Biochemist: Which surface of the target does this nanobody cover?

Structural biologist: The target is a bacterial SCP orthologue domain-containing protein, and the binder covers one side of a helix, neighbouring strands and nearby loops. All structures and effects on binding here are computed, not measured in a laboratory.

Biochemist: The target sequence is MRDQEVLEEVKSTLALLTAKAPGRAIEVRVPPYAAVQCGDGPTHTRGTPANVIEMNAPTWLALAKGEINWADALINGDIIASGVRADLSEYLPLRIQS

The starting nanobody is QVQLVESGGGLVQAGGSLRLSCAASGRTSSLFAMGWFRQAQGKEREFVATIILDGGNTYYTNSVKGRFTISRDDATNTVYLQMNSLKPEDTAIYYCAAEKDPKAIIEFGEGAYDYWGQGTQVTVSS

Modelled complex:
């Protein structure tokens, strides 16, 4: 299993997300590998963040690479999104470089 | 300069519950996160759960969601793992771990954790 390679890909793409969308308005979770906060806007001062997005690593990496789009992944049930600002569509894809 | 001591492991039948405790001592003011990993015989150590000490955000590996709950005592640096609906595949040595210094990316891999306990055995019989 190439779990360490997946971990590094998840970390590097999440770092690109935080660079593109700085802030702490949205928490993005890719268990079991990592989580970040991103996006401009109000932050939660205590407790559970108001905007949470969660998905597995294959889904996250496909979104980051532009192999699938946000709307389709959400409709297919590949993303768990909670909160009015839990939307990454304006920041994706992250690594479309040819 | 941080010591972690686990307790609460033991033998339990499938479907049962256990509560693990991890007490942190020493220079604990720099701790960012505390969590649990587990290692079954012959396997690599894997992430189970973590809690961010400031704010209380919790994260879980998928196989334990809905069954395990990580929590902390606000008055002490003690973290708990409540394990319900235990299955034989949960059998492992459970390690407490702690990560110092706040980070922008919250990593769940064992390489992100600076301090480790000695481990406590959890055995779930069928």
């Amino acid at each position: 299993m190439r779990d360490q390679e997946v971990l590094e890909e998840v970390k590097s793409t999440l770092a690109l997300l935080t660079a593109k969308a700085p802030g702490r308005a949205i928490e993005v979770r890719v268990p079991p590998y990592a989580a970040v906060q991103c996006g401009d806007g109000p932050t939660h001062t205590r407790g559970t963040p108001a905007n949470v997005i969660e998905m597995n690593a294959p889904t996250w990496l496909a979104l980051a690479k532009g192999e699938i789009n946000w709307a389709d992944a959400l409709i297919n049930g590949d993303i768990i999104a909670s909160g009015v600002r839990a939307d990454l569509s304006e920041y994706l894809p992250l690594r479309i470089q040819s | 300069q941080v010591q972690l001591v686990e307790s609460g492991g033991g033998l339990v039948q499938a479907g049962g519950s256990l509560r693990l405790s991890c007490a942190a001592s020493g220079r604990t003011s720099s701790l960012f996160a505390m969590g649990w990993f587990r290692q079954a015989q012959g396997k690599e150590r894997e992430f189970v759960a973590t809690i961010i000490l400031d704010g209380g955000n919790t994260y879980y590996t998928n196989s334990v969601k809905g069954r395990f709950t990580i929590s902390r005592d606000d008055a002490t640096n003690t973290v708990y793992l409540q394990m319900n609906s235990l299955k034989p595949e949960d059998t492992a040595i459970y390690y407490c771990a702690a990560e110092k210094d706040p980070k922008a990316i919250i990593e769940f891999g064992e390489g992100a954790y600076d301090y480790w306990g000695q481990g406590t055995q959890v055995t779930v019989s069928s």

Numbering runs sequentially along each chain. Where do they meet?

Structural biologist: The binder's CDR3 lies against the target's helix at Lys11 and Ala15 and its strand from Tyr33 to Val36. CDR2 faces the target's Glu27 and Arg29, while the framework reaches its Pro32 and Glu54.

Biochemist: What does the binder mutation Glu107→Asp do in CDR3?

Structural biologist: The modelled interface improves greatly. Both acids rest against the target's Lys11 and form a salt bridge with it, so the contacts do not explain the gain. Perhaps the shorter side chain holds its charge in place with less flexibility. This variant becomes the parent sequence.

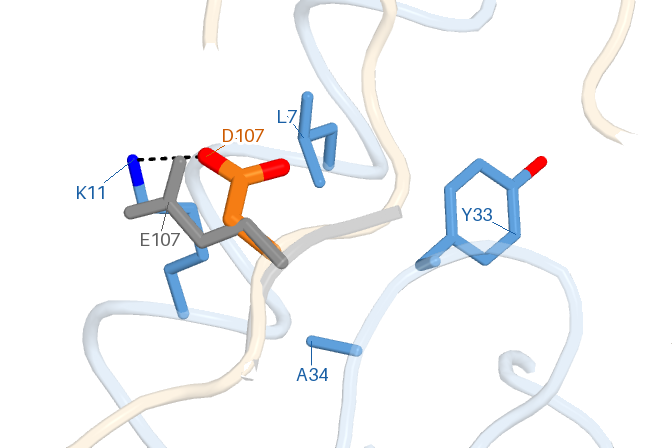
Glu107→Asp beside the target's Leu7 and Lys11, with the old side chain gray, the new one orange and target residues blue. Here and below, any dashes link polar atoms that lie close in one sampled model; only those that persist from model to model count as bonds in the text.

Biochemist: And Asp107→Tyr with Phe108→Glu?

Structural biologist: That variant is a far poorer predicted binder, with no reliable placement on the target. Tyrosine cannot keep the salt bridge to the target's Lys11, and glutamate puts a charge where the phenyl ring lay along its Pro32 to Ala35. Either could be responsible.

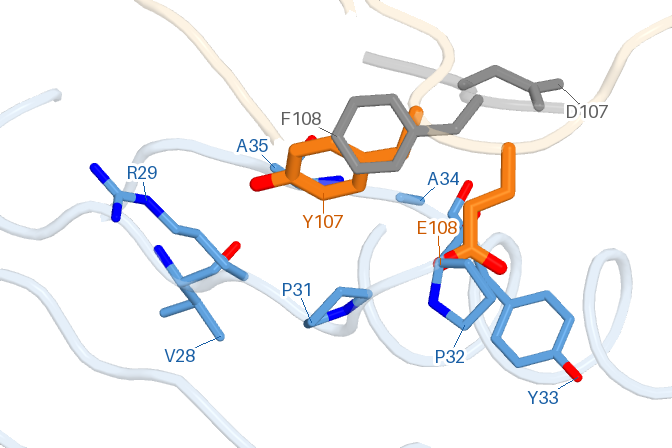
Asp107→Tyr and Phe108→Glu laid onto the parent's pose, near the target's Pro32, Tyr33 and Ala34.

Biochemist: What about Gly55→Asp and Tyr59→Phe in CDR2, plus Ile105→Val in CDR3?

Structural biologist: Together they outperform the parent sequence in silico and are carried forward. The binder's Asp55 gains a backbone hydrogen bond to the target's Gly47, which the binder's Asn57 now touches too. Phe59 gives up a hydrogen bond to the target's Glu27 but still lies against Glu27, Arg29 and Ala35. Val105 keeps isoleucine's contacts with the target's Lys11, Ala15 and Val36. No single mutation can take the credit.

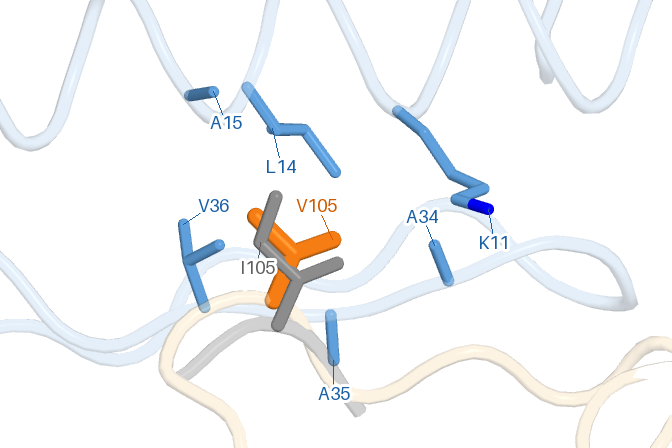
Ile105→Val among the target's Lys11, Ala15 and Val36.

Biochemist: How does a variant with Asp54→Glu, Asn57→Glu and Gly109→Glu fare?

Structural biologist: The modelled interface deteriorates severely, leaving the binding position uncertain. In the parent, the binder's Asp54 has a backbone-mediated hydrogen bond with the target's Arg46, Asn57 hydrogen-bonds to its Glu27 and Thr48, and Gly109 grazes its Leu7 and Tyr33. Repulsion from Glu27 or crowding at the former glycine might contribute.

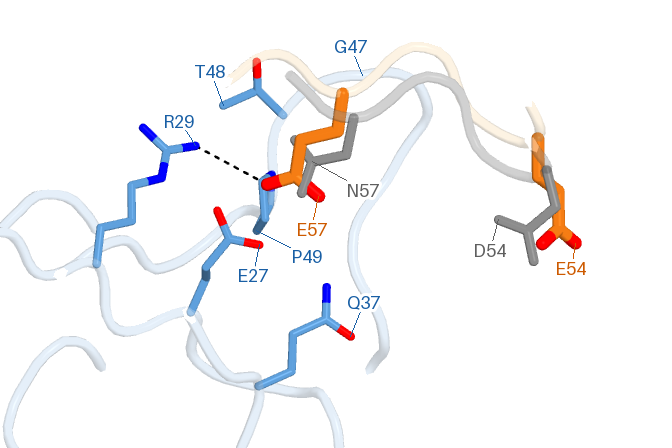
Asn57→Glu and Asp54→Glu near the target's Glu27, Arg29 and Thr48.

Biochemist: What happens with Phe108→Tyr alone?

Structural biologist: It underperforms badly in silico. Tyrosine keeps the ring contacts and the backbone hydrogen bond to the target's Tyr33, even adding Pro31, and the binder's Val105 reaches the target's Leu14. However, the binder's Phe47 leaves the target's Pro32, and its Asp55 and Asn57 leave Gly47. I infer that the hydroxyl suits this largely nonpolar patch poorly and shifts the binder.

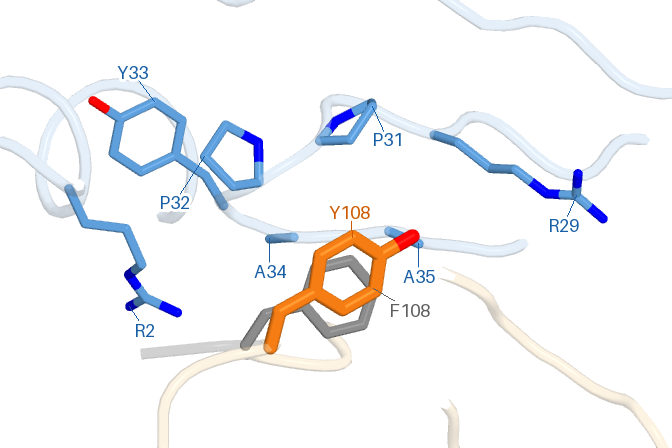
Phe108→Tyr beside the target's Pro31, Pro32 and Tyr33.

Biochemist: And Val105→Pro together with Asp107→Asn?

Structural biologist: This is a much poorer predicted binder, with no dependable docking. Asparagine lacks the charge that paired with the target's Lys11. Proline constrains the backbone where valine nestled between the target's helix and Val36, so it may also distort CDR3.

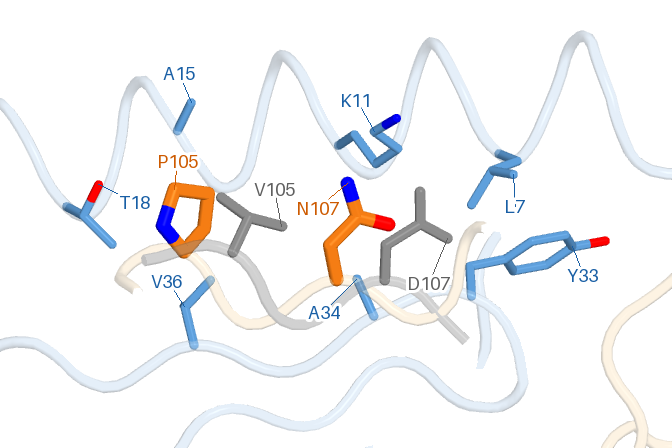
Val105→Pro and Asp107→Asn near the target's Lys11, Ala15 and Val36.

Biochemist: What comes of Asp55→Ser, Val105→Lys and Phe108→Ser?

Structural biologist: The modelled interface deteriorates sharply, and no trustworthy arrangement emerges. Lysine brings positive charge to a mostly nonpolar site beside the target's Lys11, and Ser108 lacks the ring that covered its Pro32 to Ala35. Both are plausible causes. Serine at 55 could in principle keep the backbone bond to the target's Gly47.

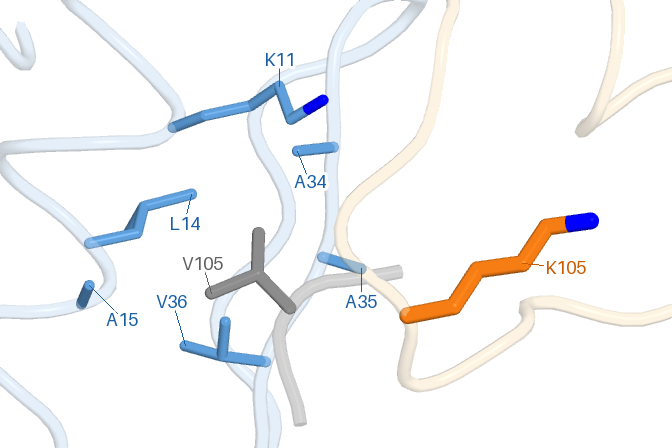
Val105→Lys beside the target's Lys11, Leu14 and Val36.

Biochemist: How about Ile106→Pro, Asp107→Phe and Phe108→Glu?

Structural biologist: The variant underperforms by a wide margin in silico and cannot be placed with confidence. The binder's Ile106 pairs its backbone with the target's Ala35, and proline, lacking an amide hydrogen, may disrupt that. The acid facing the target's Lys11 and the ring at 108 disappear too, so the causes are inseparable.

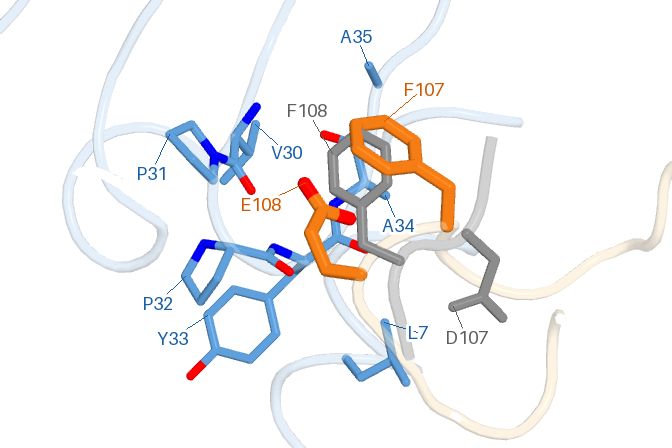
Phe108→Glu and Asp107→Phe laid onto the parent's pose, near the target's Leu7, Tyr33 and Ala35.

Biochemist: What does Asn57→Gln do in CDR2?

Structural biologist: It gives a far poorer predicted binder. Asparagine hydrogen-bonds to the target's Glu27 and Thr48 and touches Gly47, whereas glutamine rests against the target's Gln37 instead. The binder's Asp55 also loses the target's Gly47, and its Phe59 loses Arg29. The amide is unchanged, so the extra length is the likely problem.

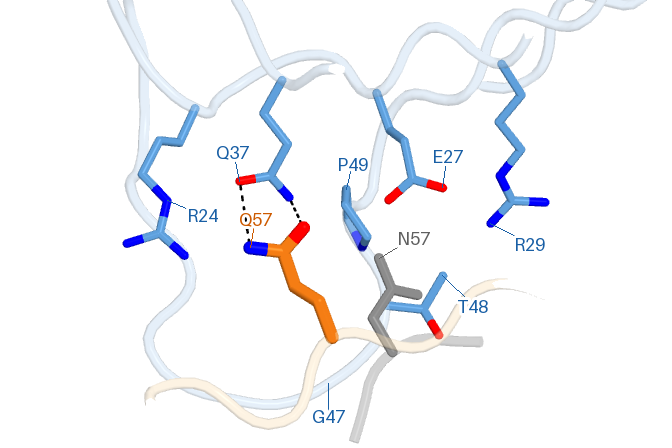
Asn57→Gln among the target's Glu27, Gln37 and Thr48.

Biochemist: And Glu99→Lys with Pro102→Ser in CDR3?

Structural biologist: The modelled interface improves, and this variant becomes the parent sequence. Neither position makes steady contact with the target before or after, though the binder's Val105 now reaches the target's Leu14. An indirect effect on loop shape or charge is possible, but the contacts cannot say which mutation matters.

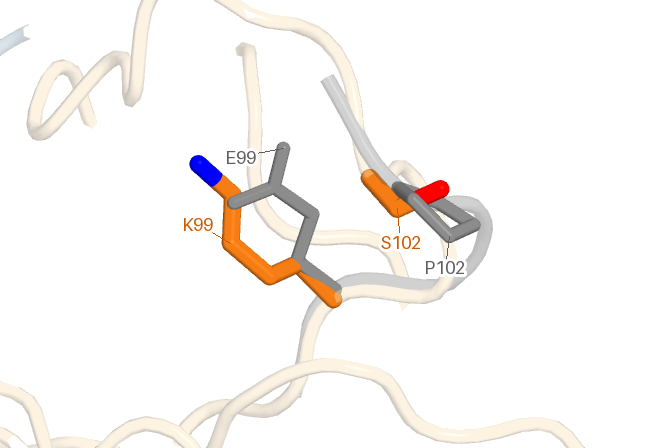
Glu99→Lys and Pro102→Ser, with no target residue close enough to draw.

Biochemist: What if Asp55→Gly and Asp107→Glu restore those starting residues?

Structural biologist: That variant underperforms heavily in silico. The backbone bond to the target's Gly47 and the salt bridge to its Lys11 both survive; only the contact between the binder's Asn57 and the target's Gly47 goes. This explains little, but the result agrees with the earlier preference for aspartate at 107.

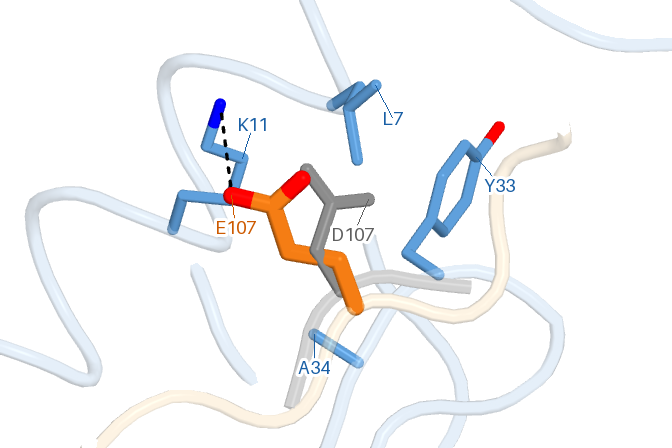
Asp107→Glu beside the target's Leu7 and Lys11.

Biochemist: What about Asp54→Ser and Asp55→Gly, with Ala104→Pro in CDR3?

Structural biologist: The modelled interface deteriorates greatly. Positions 54 and 55 lose their hydrogen bonds to the target's Arg46 and Gly47, and the binder's Asn57 moves toward the target's Gln37. Pro104 meets the target's Thr18, whereas alanine brushed its Ala35 and Val36. The framework leaves the target's Pro31 and Pro32, and the binder's Lys65 nears the like-charged Arg29 of the target. The whole binder appears to shift.

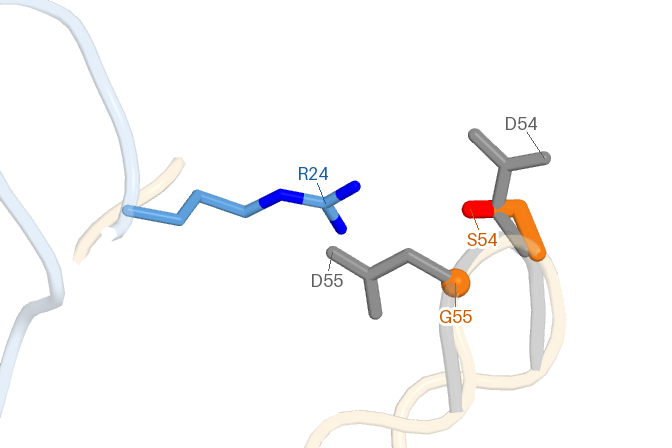
Asp55→Gly and Asp54→Ser near the target's Arg24, with the old binder laid onto the new pose.

Biochemist: How does Phe59→Trp fare?

Structural biologist: It is a much poorer predicted binder. Tryptophan keeps the contacts with the target's Glu27, Arg29 and Ala35 and adds a hydrogen bond to Glu27, while the binder's Asp107 gains the target's Leu7. Yet the binder's Asn57 loses the target's Gly47, and its Asn62 loses Pro31. The bulkier ring may push neighbouring contacts apart.

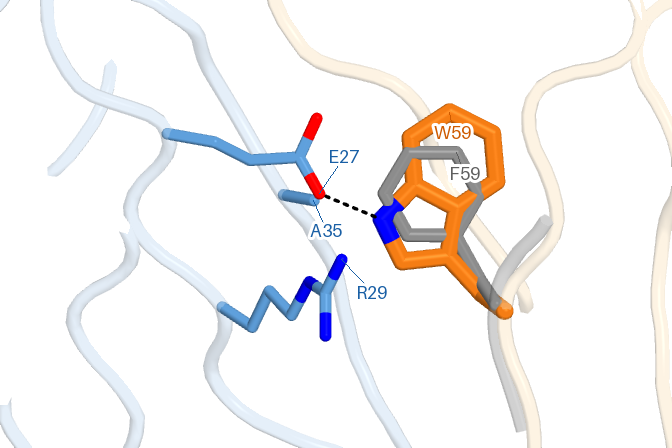
Phe59→Trp against the target's Glu27, Arg29 and Ala35.

Biochemist: And Ile106→Ser with Gly109→Leu?

Structural biologist: The pair underperforms drastically in silico, with no convincing bound position. Serine could still form isoleucine's backbone bond to the target's Ala35, but may support the loop less well. Leucine adds bulk where glycine skimmed the target's Leu7 and Tyr33. Either might unsettle CDR3.

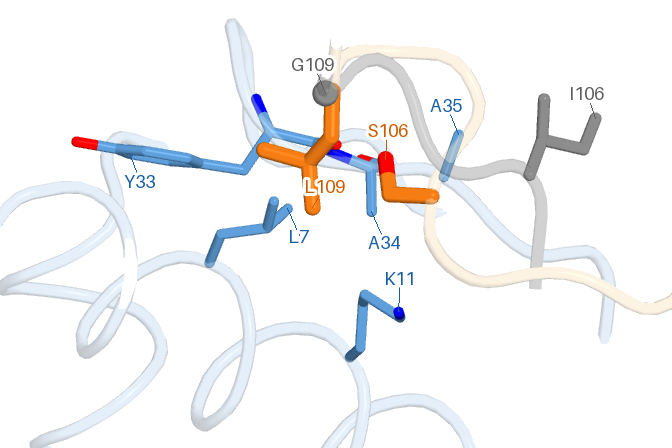
Ile106→Ser and Gly109→Leu laid onto the parent's pose, near the target's Leu7, Tyr33 and Ala35.

Biochemist: What do Asn57→Asp and Val105→Ile do together?

Structural biologist: Predicted binding is about the same, so the parent sequence stays. Asp57 still touches the target's Gly47 and gains a salt bridge with Arg29, but trades the hydrogen bond to Glu27 for a like-charge encounter. Those effects may cancel. Ile105 keeps the target's Lys11, Ala15 and Val36 while losing Leu14.

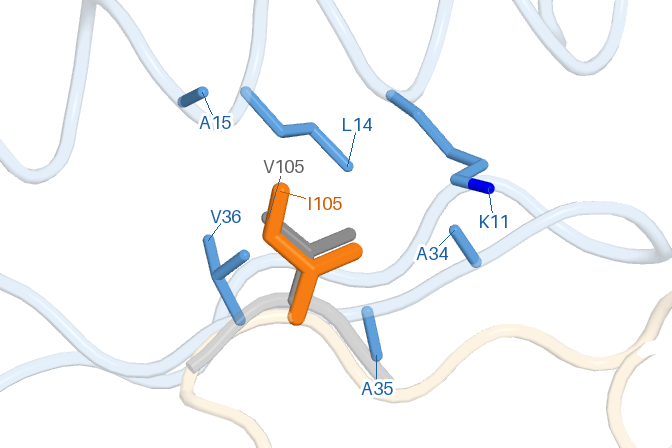
Val105→Ile among the target's Lys11, Leu14, Ala15 and Val36.

Biochemist: And Phe108→His?

Structural biologist: The modelled interface deteriorates markedly. Histidine retains the backbone bond to the target's Tyr33 and the contacts from Pro32 to Ala34, but no longer reaches Ala35. Together with the tyrosine result, this suggests that the patch prefers a wholly nonpolar ring.

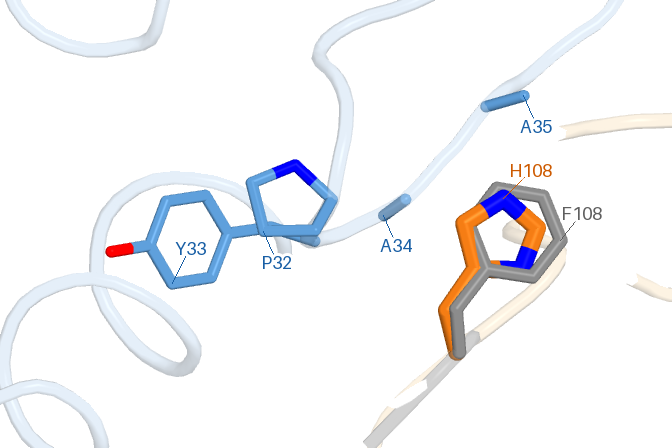
Phe108→His beside the target's Pro32, Tyr33, Ala34 and Ala35.

Biochemist: Which design comes out best overall?

Structural biologist: The one carrying Gly55→Asp, Tyr59→Phe, Glu99→Lys, Pro102→Ser, Ile105→Val and Glu107→Asp. It is a far better predicted binder than the starting nanobody, with a confidently modelled interface. Its sequence is QVQLVESGGGLVQAGGSLRLSCAASGRTSSLFAMGWFRQAQGKEREFVATIILDDGNTFYTNSVKGRFTISRDDATNTVYLQMNSLKPEDTAIYYCAAKKDSKAVIDFGEGAYDYWGQGTQVTVSS

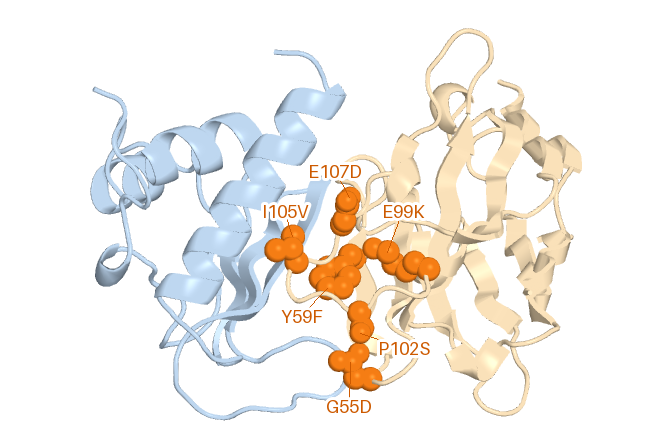
The final complex, with the target pale blue, the binder pale orange and side chains that differ from the start as orange spheres.

Biochemist: So what does this target want from a binder?

Structural biologist: The predictions favor a CDR3 whose backbone pairs with the target's Ala35 and Tyr33 through binder positions 106 and 108. They favor phenylalanine at 108, aspartate at 107 facing the target's Lys11, and a branched nonpolar residue, valine or isoleucine, at 105.

In CDR2, they favor a short side chain at 57 near the target's Glu27, asparagine or possibly aspartate, and a single aromatic ring at 59. The best design also keeps aspartates at 54 and 55 against the target's Arg46 and Gly47. Its framework residues Phe47, Asn62 and Lys65 meet the target's Pro32, Pro31 and Glu54, respectively, though none is varied here.

The predictions argue against longer or bulkier residues at 57, 59 and 107, and against polar rings at 108, even when a new contact appears. Proline at 104 to 106, removing the charge at 107 and enlarging Gly109 also look unfavorable, but that evidence comes only from combined mutations.